# Nanobody substitutions at the helix and strand surface of a Deinococcus MPN domain

The binder covers a helical face rich in aromatic side chains, together with neighbouring strands, on an MPN domain-containing protein from Deinococcus. It is a nanobody of 126 residues, numbered sequentially along the chain. All structures and binding outcomes are computer predictions, not measurements.

Target sequence: MILRIPEVLWKELWSHAFRDAPRECVGLLAGNGNLVQAVYPLINVAHDPTRQYFADPQRLVRAMKVMQSEGMELLGIYHSHPNGPSVPSMTDVRNAEYDVPYLILNLRDAEVGAYLLPSKEQVDVQVA

Starting binder: QVQLQESGGGLVQAGGSLRLSCAASGNTFSIFINGWYRQAPGKERELVASITDDGSTNYADSVKGRFTISRDNAKNTVYLQMNSLKPEDTAVYYCAALSPDPDDTTRKRVKAKFYWGQGTQVTVSS

Structure prediction before any mutation:
């Protein structure tokens, strides 16, 4: 499985992660097939947002509706680890609700990992 | 490659101001985020401020209203204006830049690279 992300959207992911640090950021990747066409930044409303993420449910539902109205589907979910690592935490695995790649932006080491959860199978990401 | 050089650190009394500069050289046009980090003794390095290539800025809560990041694209220089300094601001301050990794030879091109300066000491006395 390969997820393709245009360079301009790739830069938006990092910009969101830097903007929200030291809080974890969270958002959605939308498009068709394996090509990301839009990024939907969300708001992290977790109780401990420097160590966890939980997307604001109202913004999540709104983003999903907009995505559908534009003929797109959910292709991935991203969040950041401001202090690393680029692998999912036990909390990330337990809380995964969607059958799409989870991208983890590691701000400490400038690395990205992408995984299917809960299996932790790695997903290849290609920036175009 | 990108090289970063900080200047402007030093000793200052509480309530004072300093302006840090970070001059970038090399392949600077691929940089899409600049930041200032600091590391106090015995603590982890923390993000203080960042600025993106579109001009958006972000600050740690502990410095909001006192510190300002800015960028002069003609000089390839990023600044941190630090006002109302407190003893708690004492740290080594590092400038950082994020770009696509030039050594990523894969067609995936998912890697980014941080570039770091050597750091400049800021000491705020009571």
């Amino acid at each position: 499985m390969i997820l393709r992300i245009p360079e301009v959207l790739w830069k938006e992911l990092w910009s969101h992660a830097f903007r929200d640090a030291p809080r974890e950021c969270v958002g959605l990747l939308a498009g068709n097939g394996n090509l990301v066409q839009a990024v939907y930044p969300l708001i992290n409303v977790a109780h401990d947002p420097t160590r966890q993420y939980f997307a604001d449910p109202q913004r999540l539902v709104r983003a999903m509706k907009v995505m559908q109205s534009e003929g797109m589907e959910l292709l991935g979910i991203y969040h950041s680890h401001p202090n690393g690592p680029s692998v999912p935490s036990m909390t990330d695995v337990r809380n995964a609700e969607y059958d799409v790649p989870y991208l983890i932006l590691n701000l400490r080491d400038a690395e990205v990992g992408a995984y299917l959860l809960p299996s932790k199978e790695q997903v290849d990401v290609q920036v175009a | 490659q990108v090289q970063l050089q900080e200047s402007g650190g030093g000793l200052v009394q509480a309530g004072g101001s300093l302006r840090l500069s970070c001059a970038a050289s090399g392949n600077t046009f691929s940089i899409f985020i600049n930041g200032w980090y600091r590391q106090a003794p015995g603590k982890e390095r923390e993000l203080v401020a960042s600025i993106t290539d579109d001009g958006s800025t972000n600050y740690a809560d502990s410095v909001k209203g006192r510190f300002t990041i800015s960028r002069d694209n003609a000089k390839n220089t990023v600044y941190l204006q630090m006002n109302s300094l407190k003893p708690e601001d004492t740290a080594v301050y590092y400038c950082a830049a994020l770009s696509p990794d030039p050594d990523d030879t894969t067609r995936k091109r998912v890697k980014a690279k941080f570039y770091w300066g050597q750091g400049t000491q800021v000491t705020v006395s009571s």

At the outset, the binder's CDR1, CDR2 and framework meet the target helix from Lys11 to Arg19, while CDR3 also reaches target Trp10 and the strand residues Ala110, Asp124, Val125 and Val127. Substitutions are always in the binder, and each candidate is compared with the parent sequence, the best design so far.

## Phe32 to Leu and Ile33 to Tyr

In the variant with Phe32 to Leu and Ile33 to Tyr, the predicted interaction is weakened. In the parent, these CDR1 residues cover target Lys11, Trp14, Ser15 and Phe18. The candidate cannot be placed reliably, so a poorer fit to the helix is only an inference.

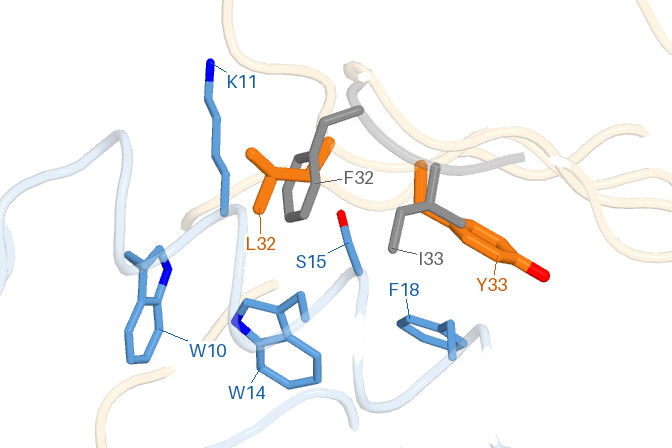
Phe32 to Leu and Ile33 to Tyr near target Lys11, Trp14 and Phe18, with old side chains gray, new ones orange and target residues blue. In every panel, a dashed line is a polar contact in that particular model; only those that persist from model to model count as bonds in the text.

## Ile33 to Met, Asn58 to Gln and Lys113 to Met

Introducing Ile33 to Met, Asn58 to Gln and Lys113 to Met lowers the predicted affinity. Originally, Ile33 lies against the helix, Asn58 in CDR2 hydrogen-bonds to the backbone of target Arg19, and Lys113 in CDR3 grazes target Ala110. No dependable binding geometry emerges to show which substitution is responsible.

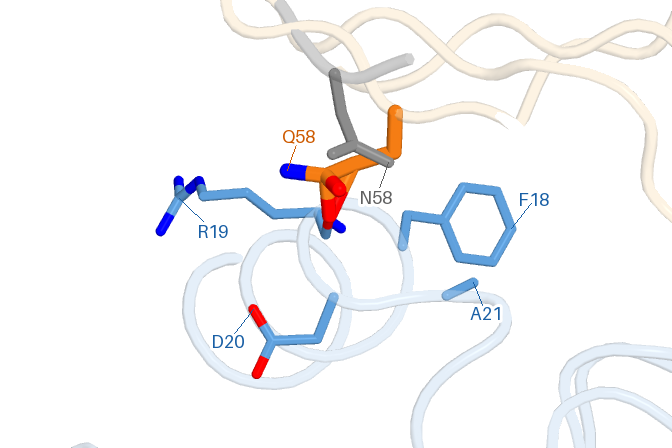
Asn58 to Gln beside target Phe18, Arg19 and Ala21.

## Arg109 to Leu

Judged against the parent, Arg109 to Leu improves predicted binding, and it is carried forward. This CDR3 position moves from slight contact with target Trp10 and Val127 to equally slight contact around target Glu111, Val112 and Tyr115. Elsewhere, binder Ser56 gains contact with target Arg19 and binder Pro100 with target Lys11, while binder Lys108 loses its packing against target Asp124. The benefit may come from the loop resettling more than from leucine's own contacts.

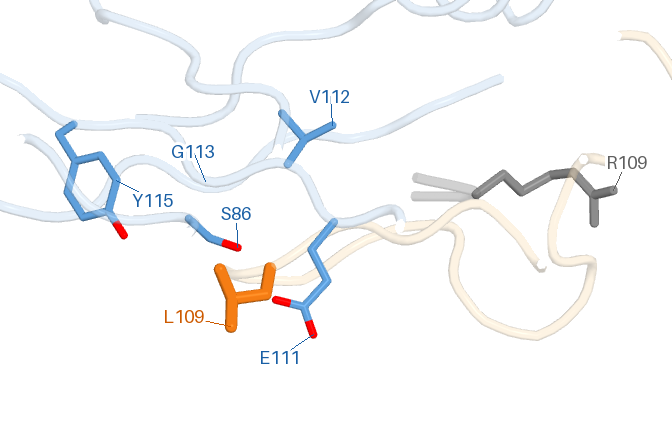
Arg109 to Leu near target Glu111, Val112 and Tyr115, with the old binder laid onto the new pose.

## Phe32 to Tyr, Asn58 to Tyr and Lys108 to His

Together, Phe32 to Tyr, Asn58 to Tyr and Lys108 to His strongly disfavor predicted binding. The parent residues contact, respectively, target Lys11 and Trp14, the stretch around target Arg19, and target Gln122. The new rings may be hard to accommodate, but the modelled complex is too uncertain to tell.

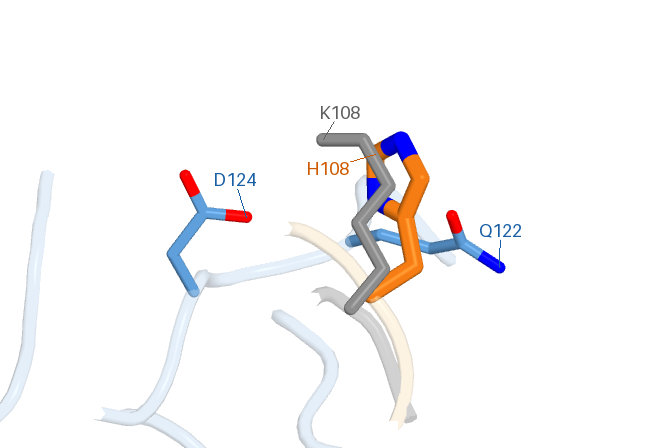
Lys108 to His near target Gln122 and Asp124.

## Ile33 to Leu, Pro100 to Gly and Val110 to Thr

With Ile33 to Leu, Pro100 to Gly and Val110 to Thr, the binder is predicted to hold the target much less firmly. In the parent, Ile33 meets target Trp14 and Phe18, Pro100 meets target Glu7 and Lys11, and Val110 sits against target Trp10 and Val125. The candidate's position is unresolved. Glycine may loosen CDR3, and threonine would bring a hydroxyl into a nonpolar site.

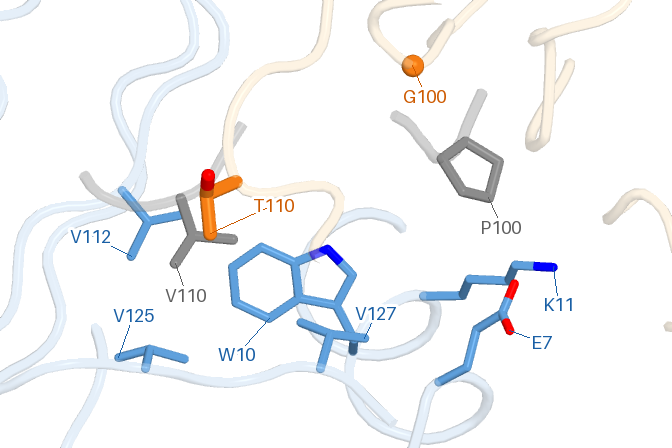
Val110 to Thr and Pro100 to Gly near target Glu7, Trp10, Lys11 and Val125.

## Ile33 to Leu, Leu98 to Phe and Phe114 to Gly

In the variant with Ile33 to Leu, Leu98 to Phe and Phe114 to Gly, the predicted interaction is greatly weakened. All three parent residues touch target Phe18, and Ile33 and Leu98 also touch target Trp14. Reshaping so much of this hydrophobic cluster probably spoils its fit, although no trustworthy structure confirms this.

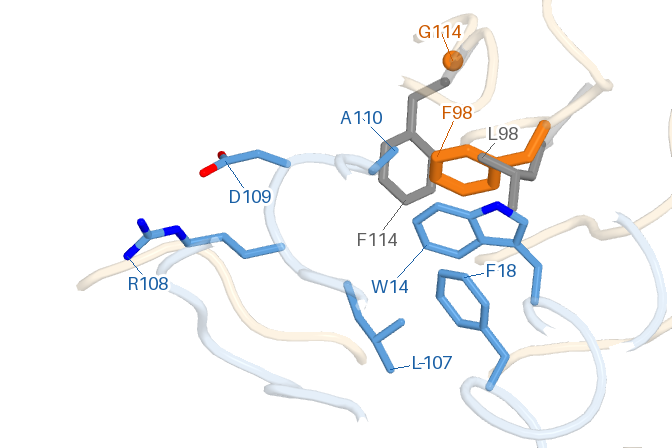
Leu98 to Phe and Phe114 to Gly near target Trp14, Phe18 and Ala110.

## Thr52 to Lys, Lys108 to Ala and Val110 to Ala

Introducing Thr52 to Lys, Lys108 to Ala and Val110 to Ala lowers the computed affinity. Binder position 52 in CDR2 still contacts target Ser15, but position 108 leaves target Gln122. Position 110 loses target Trp10, and its backbone pairing moves from target Val112 to Val125. Despite a new hydrogen bond from binder Tyr37 to target Leu107, the shorter side chains appear to anchor CDR3 less well.

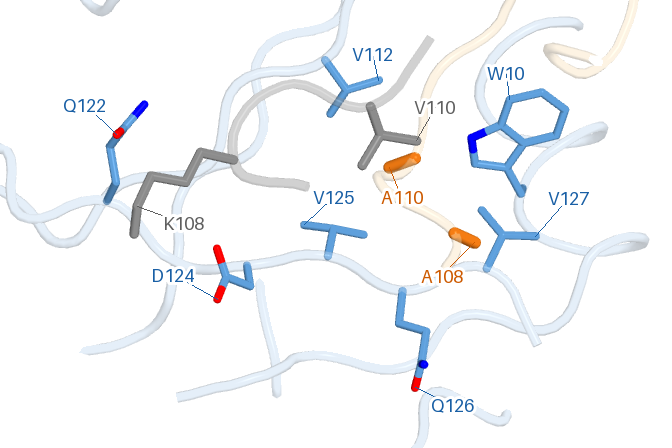
Val110 to Ala and Lys108 to Ala near target Trp10, Gln122 and Val125.

## Thr52 to Glu, Lys108 to Tyr and Val110 to Met

Against the parent, Thr52 to Glu, Lys108 to Tyr and Val110 to Met sharply diminish predicted binding. The original residues contact target Ser15, Gln122, and Trp10 with Val125, respectively, whereas the candidate has no reliable placement. Methionine lacks the β-branching that suits valine to strand pairing, which may contribute.

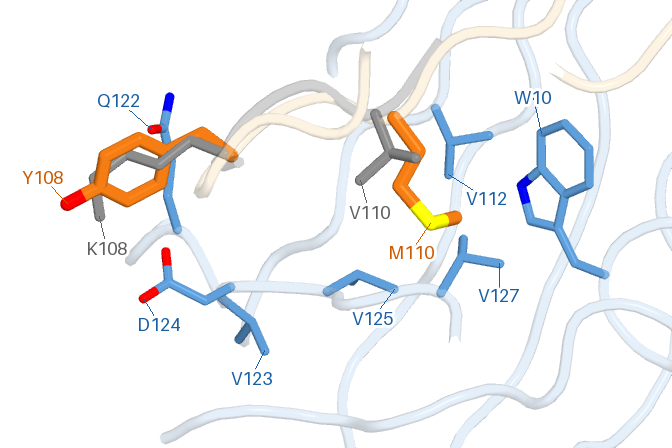
Val110 to Met and Lys108 to Tyr near target Trp10, Val112, Gln122 and Val125.

## Thr52 to Val, Leu109 to Arg and Phe114 to Met

Together, Thr52 to Val, Leu109 to Arg and Phe114 to Met strongly favor predicted binding, and all are carried forward. Binder Val52 only skims the helix, the restored Arg109 rests against target Glu111, and Met114 keeps target Ala110 while giving up Phe18.

The framework also engages a target loop. Binder Tyr37 and Arg45 hydrogen-bond to the backbone of target Leu107 and Arg108, respectively, and binder Glu44 forms a salt bridge with that arginine. Flexible methionine may let the framework settle closer. The candidate differs from the start only by Val52 and Met114, but their contributions are not separated.

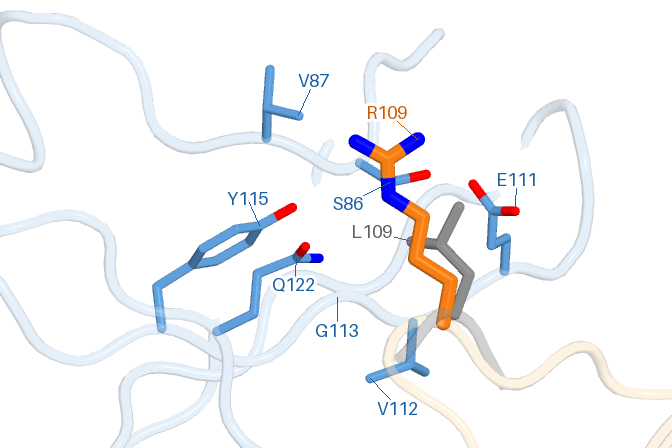
Leu109 to Arg near target Ser86, Glu111 and Tyr115.

## Phe32 to Lys, Pro100 to Leu and Arg109 to Ile

With Phe32 to Lys, Pro100 to Leu and Arg109 to Ile, the binder is expected to hold the target less firmly. Binder position 32 loses target Trp14, position 100 loses its backbone hydrogen bond to target Trp10, and position 109 leaves target Glu111. The binder shifts, and its Arg45 loses polar contacts with target Arg108 and Asp109. A new salt bridge from binder Asp53 to target Lys11 apparently does not compensate.

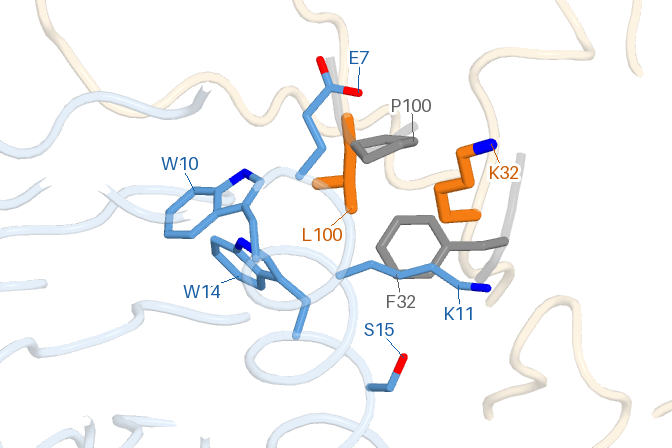
Pro100 to Leu and Phe32 to Lys near target Trp10, Lys11 and Trp14.

## Ser50 to Thr and Pro100 to Trp

In the variant with Ser50 to Thr and Pro100 to Trp, the modelled interaction is weakened. Binder Thr50 keeps the contact with target Phe18. Binder Trp100 spreads across target Glu7, Trp10, Lys11 and Val127, but lacks the backbone hydrogen bond to Trp10. Framework bonds to target Leu107 and Arg108 also disappear, suggesting that added bulk unseats the binder elsewhere.

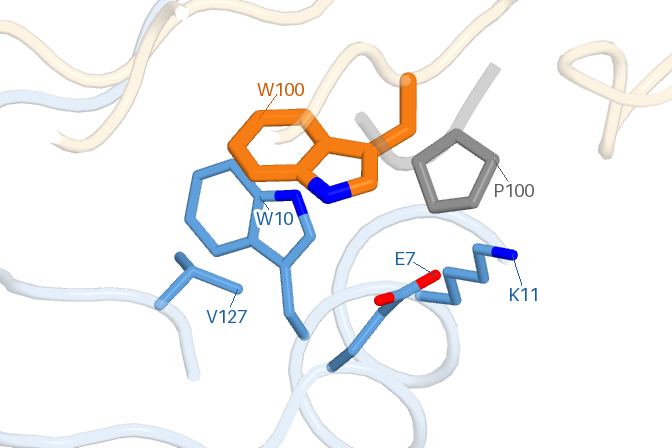
Pro100 to Trp near target Glu7, Trp10, Lys11 and Val127.

## Pro100 to Leu

Introducing Pro100 to Leu alone lowers the predicted affinity. Leucine still contacts target Glu7 and Lys11, but the backbone hydrogen bond to target Trp10 is lost. Binder Pro102 also leaves target Val127, and binder Leu47 loses its hydrogen bond to target Asn83. Proline's rigid ring probably sets the course of CDR3, consistent with the poorer candidates carrying glycine or tryptophan here.

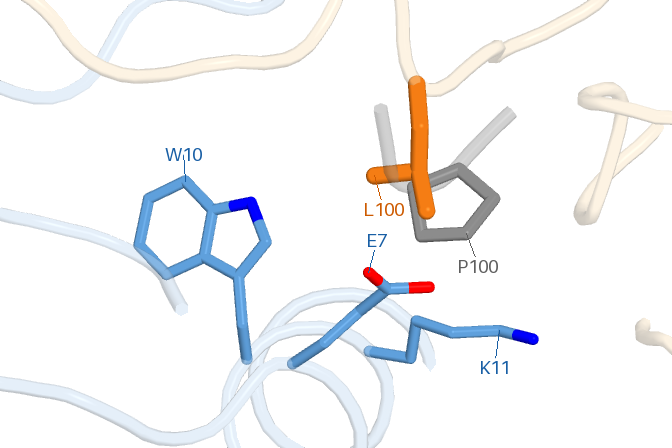
Pro100 to Leu near target Glu7, Trp10 and Lys11.

## Asn58 to Ala and Lys108 to Arg

Relative to the parent, Asn58 to Ala and Lys108 to Arg improve predicted binding, and both are carried forward. Alanine gives up hydrogen bonds to the backbone of target Phe18 and Arg19, leaving only light contact. Arginine stays against target Gln122 but lacks lysine's salt bridge to target Asp124. These contacts do not explain the gain.

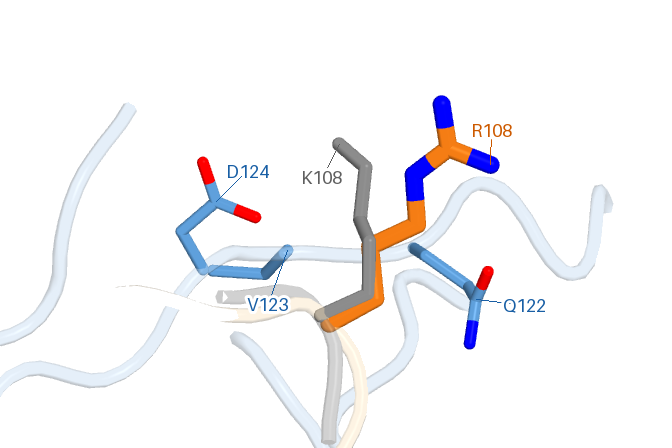
Lys108 to Arg near target Gln122 and Asp124.

## Val110 to Ile

Val110 to Ile has a roughly neutral influence on predicted binding, and the parent is retained. Isoleucine keeps the contacts with target Trp10 and Val125 and the backbone pairing with target Val112, and additionally reaches target Val127. The site appears to accept either β-branched hydrophobic residue.

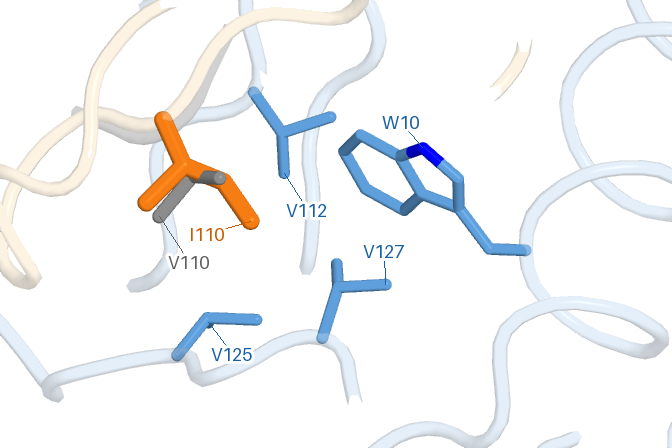
Val110 to Ile among target Trp10, Val112, Val125 and Val127.

## Arg107 to Lys

With Arg107 to Lys, the binder is predicted to hold the target about as firmly, so the parent stands. Both CDR3 residues pair with target Val125 through the backbone, which probably matters more than lysine's added contact with target Asp124.

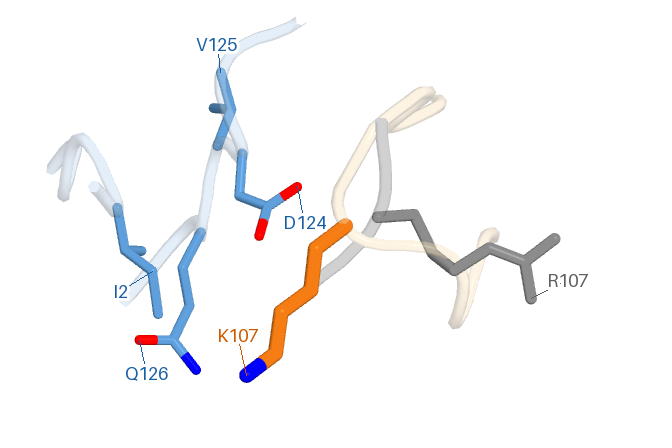
Arg107 to Lys near target Asp124 and Val125.

## Thr106 to Arg and Arg108 to Lys

In the variant with Thr106 to Arg and Arg108 to Lys, the predicted interaction is essentially preserved, and neither substitution is kept. Binder position 106, previously without a lasting contact, reaches target Gln126, and lysine regains the salt bridge with target Asp124. These peripheral contacts seem to add little.

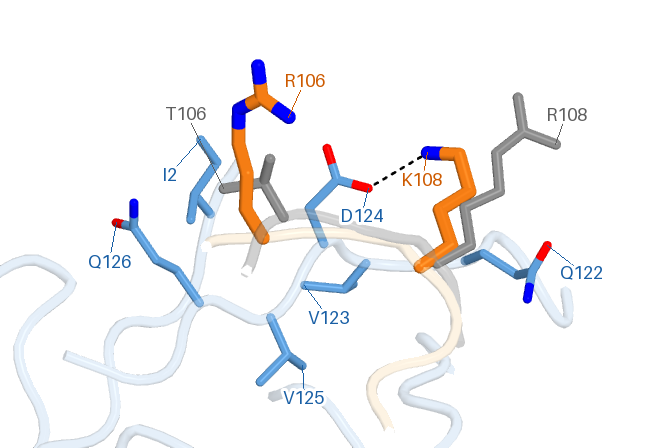
Arg108 to Lys and Thr106 to Arg near target Gln122, Asp124 and Gln126.

## Pro102 to Ser

Introducing Pro102 to Ser keeps the computed affinity about the same, and the parent remains. Both residues touch target Val127, suggesting that this part of CDR3 needs proline's rigidity less than position 100 does.

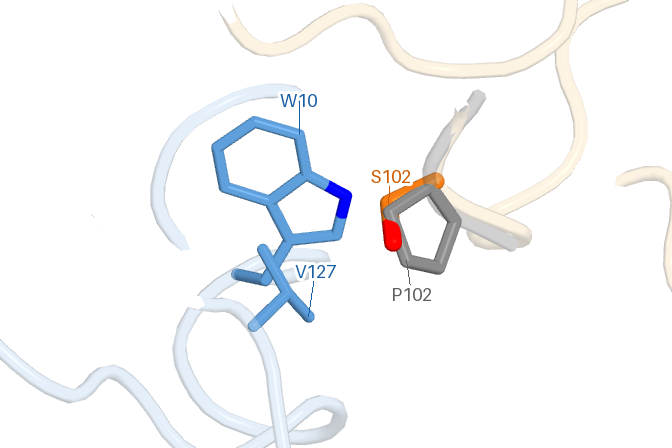
Pro102 to Ser near target Trp10 and Val127.

## Arg108 to Lys

Judged against the parent, Arg108 to Lys confers no clear change in predicted binding and is not adopted. Lysine keeps target Gln122 and restores the salt bridge with target Asp124. Because this reversal costs nothing evident, the earlier joint gain probably comes from Asn58 to Ala. A small side chain may fit more easily beside target Arg19, consistent with the poorer glutamine and tyrosine candidates.

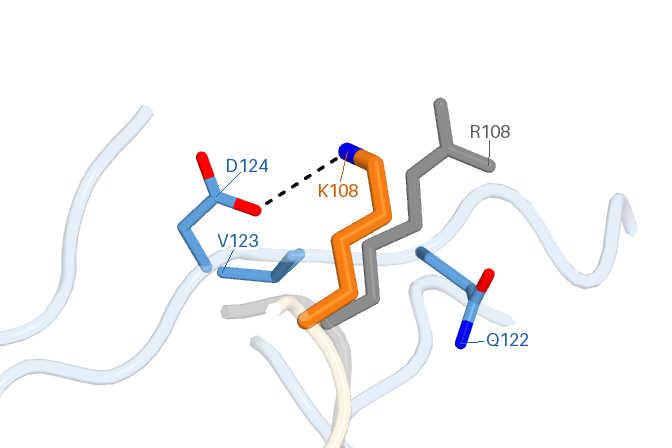
Arg108 to Lys near target Gln122, Val123 and Asp124.

## The resulting design

The best design carries Thr52 to Val, Asn58 to Ala, Lys108 to Arg and Phe114 to Met. Its predicted binding is far better than that of the starting binder, and its interface is modelled with confidence.

Final binder: QVQLQESGGGLVQAGGSLRLSCAASGNTFSIFINGWYRQAPGKERELVASIVDDGSTAYADSVKGRFTISRDNAKNTVYLQMNSLKPEDTAVYYCAALSPDPDDTTRRRVKAKMYWGQGTQVTVSS

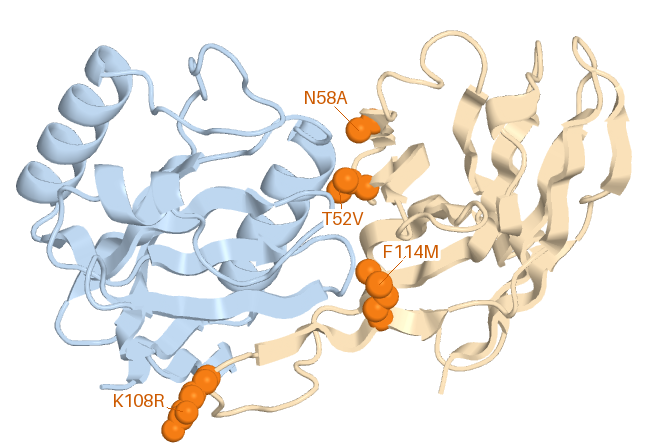
The whole final complex, with the target pale blue, the binder pale orange and side chains that differ from the start as orange spheres.

## What the predictions favor

On the target helix, the predictions favor hydrophobic cover of Trp14 and Phe18, supplied by binder Phe32, Ile33, Leu47 and Leu98, and proline at binder position 100 beside target Trp10. Along the strands, they favor CDR3 backbone pairing with target Ala110, Val112 and Val125, with valine or isoleucine at binder position 110. Binder Arg109 complements target Glu111, while framework Tyr37, Glu44 and Arg45 provide polar partners for the target loop from Leu107 to Asp109.

Valine at binder position 52 and methionine at 114 are favored as a pair, and alanine is favored at 58. Binder positions 107 and 108 accept lysine or arginine, and extra contacts around them bring no clear gain. The clearest change to avoid is replacing Pro100. Changes to binder Phe32 or Ile33, larger residues at 58, and alanine, threonine or methionine at 110 also warrant caution, although each appears only in combination with other substitutions.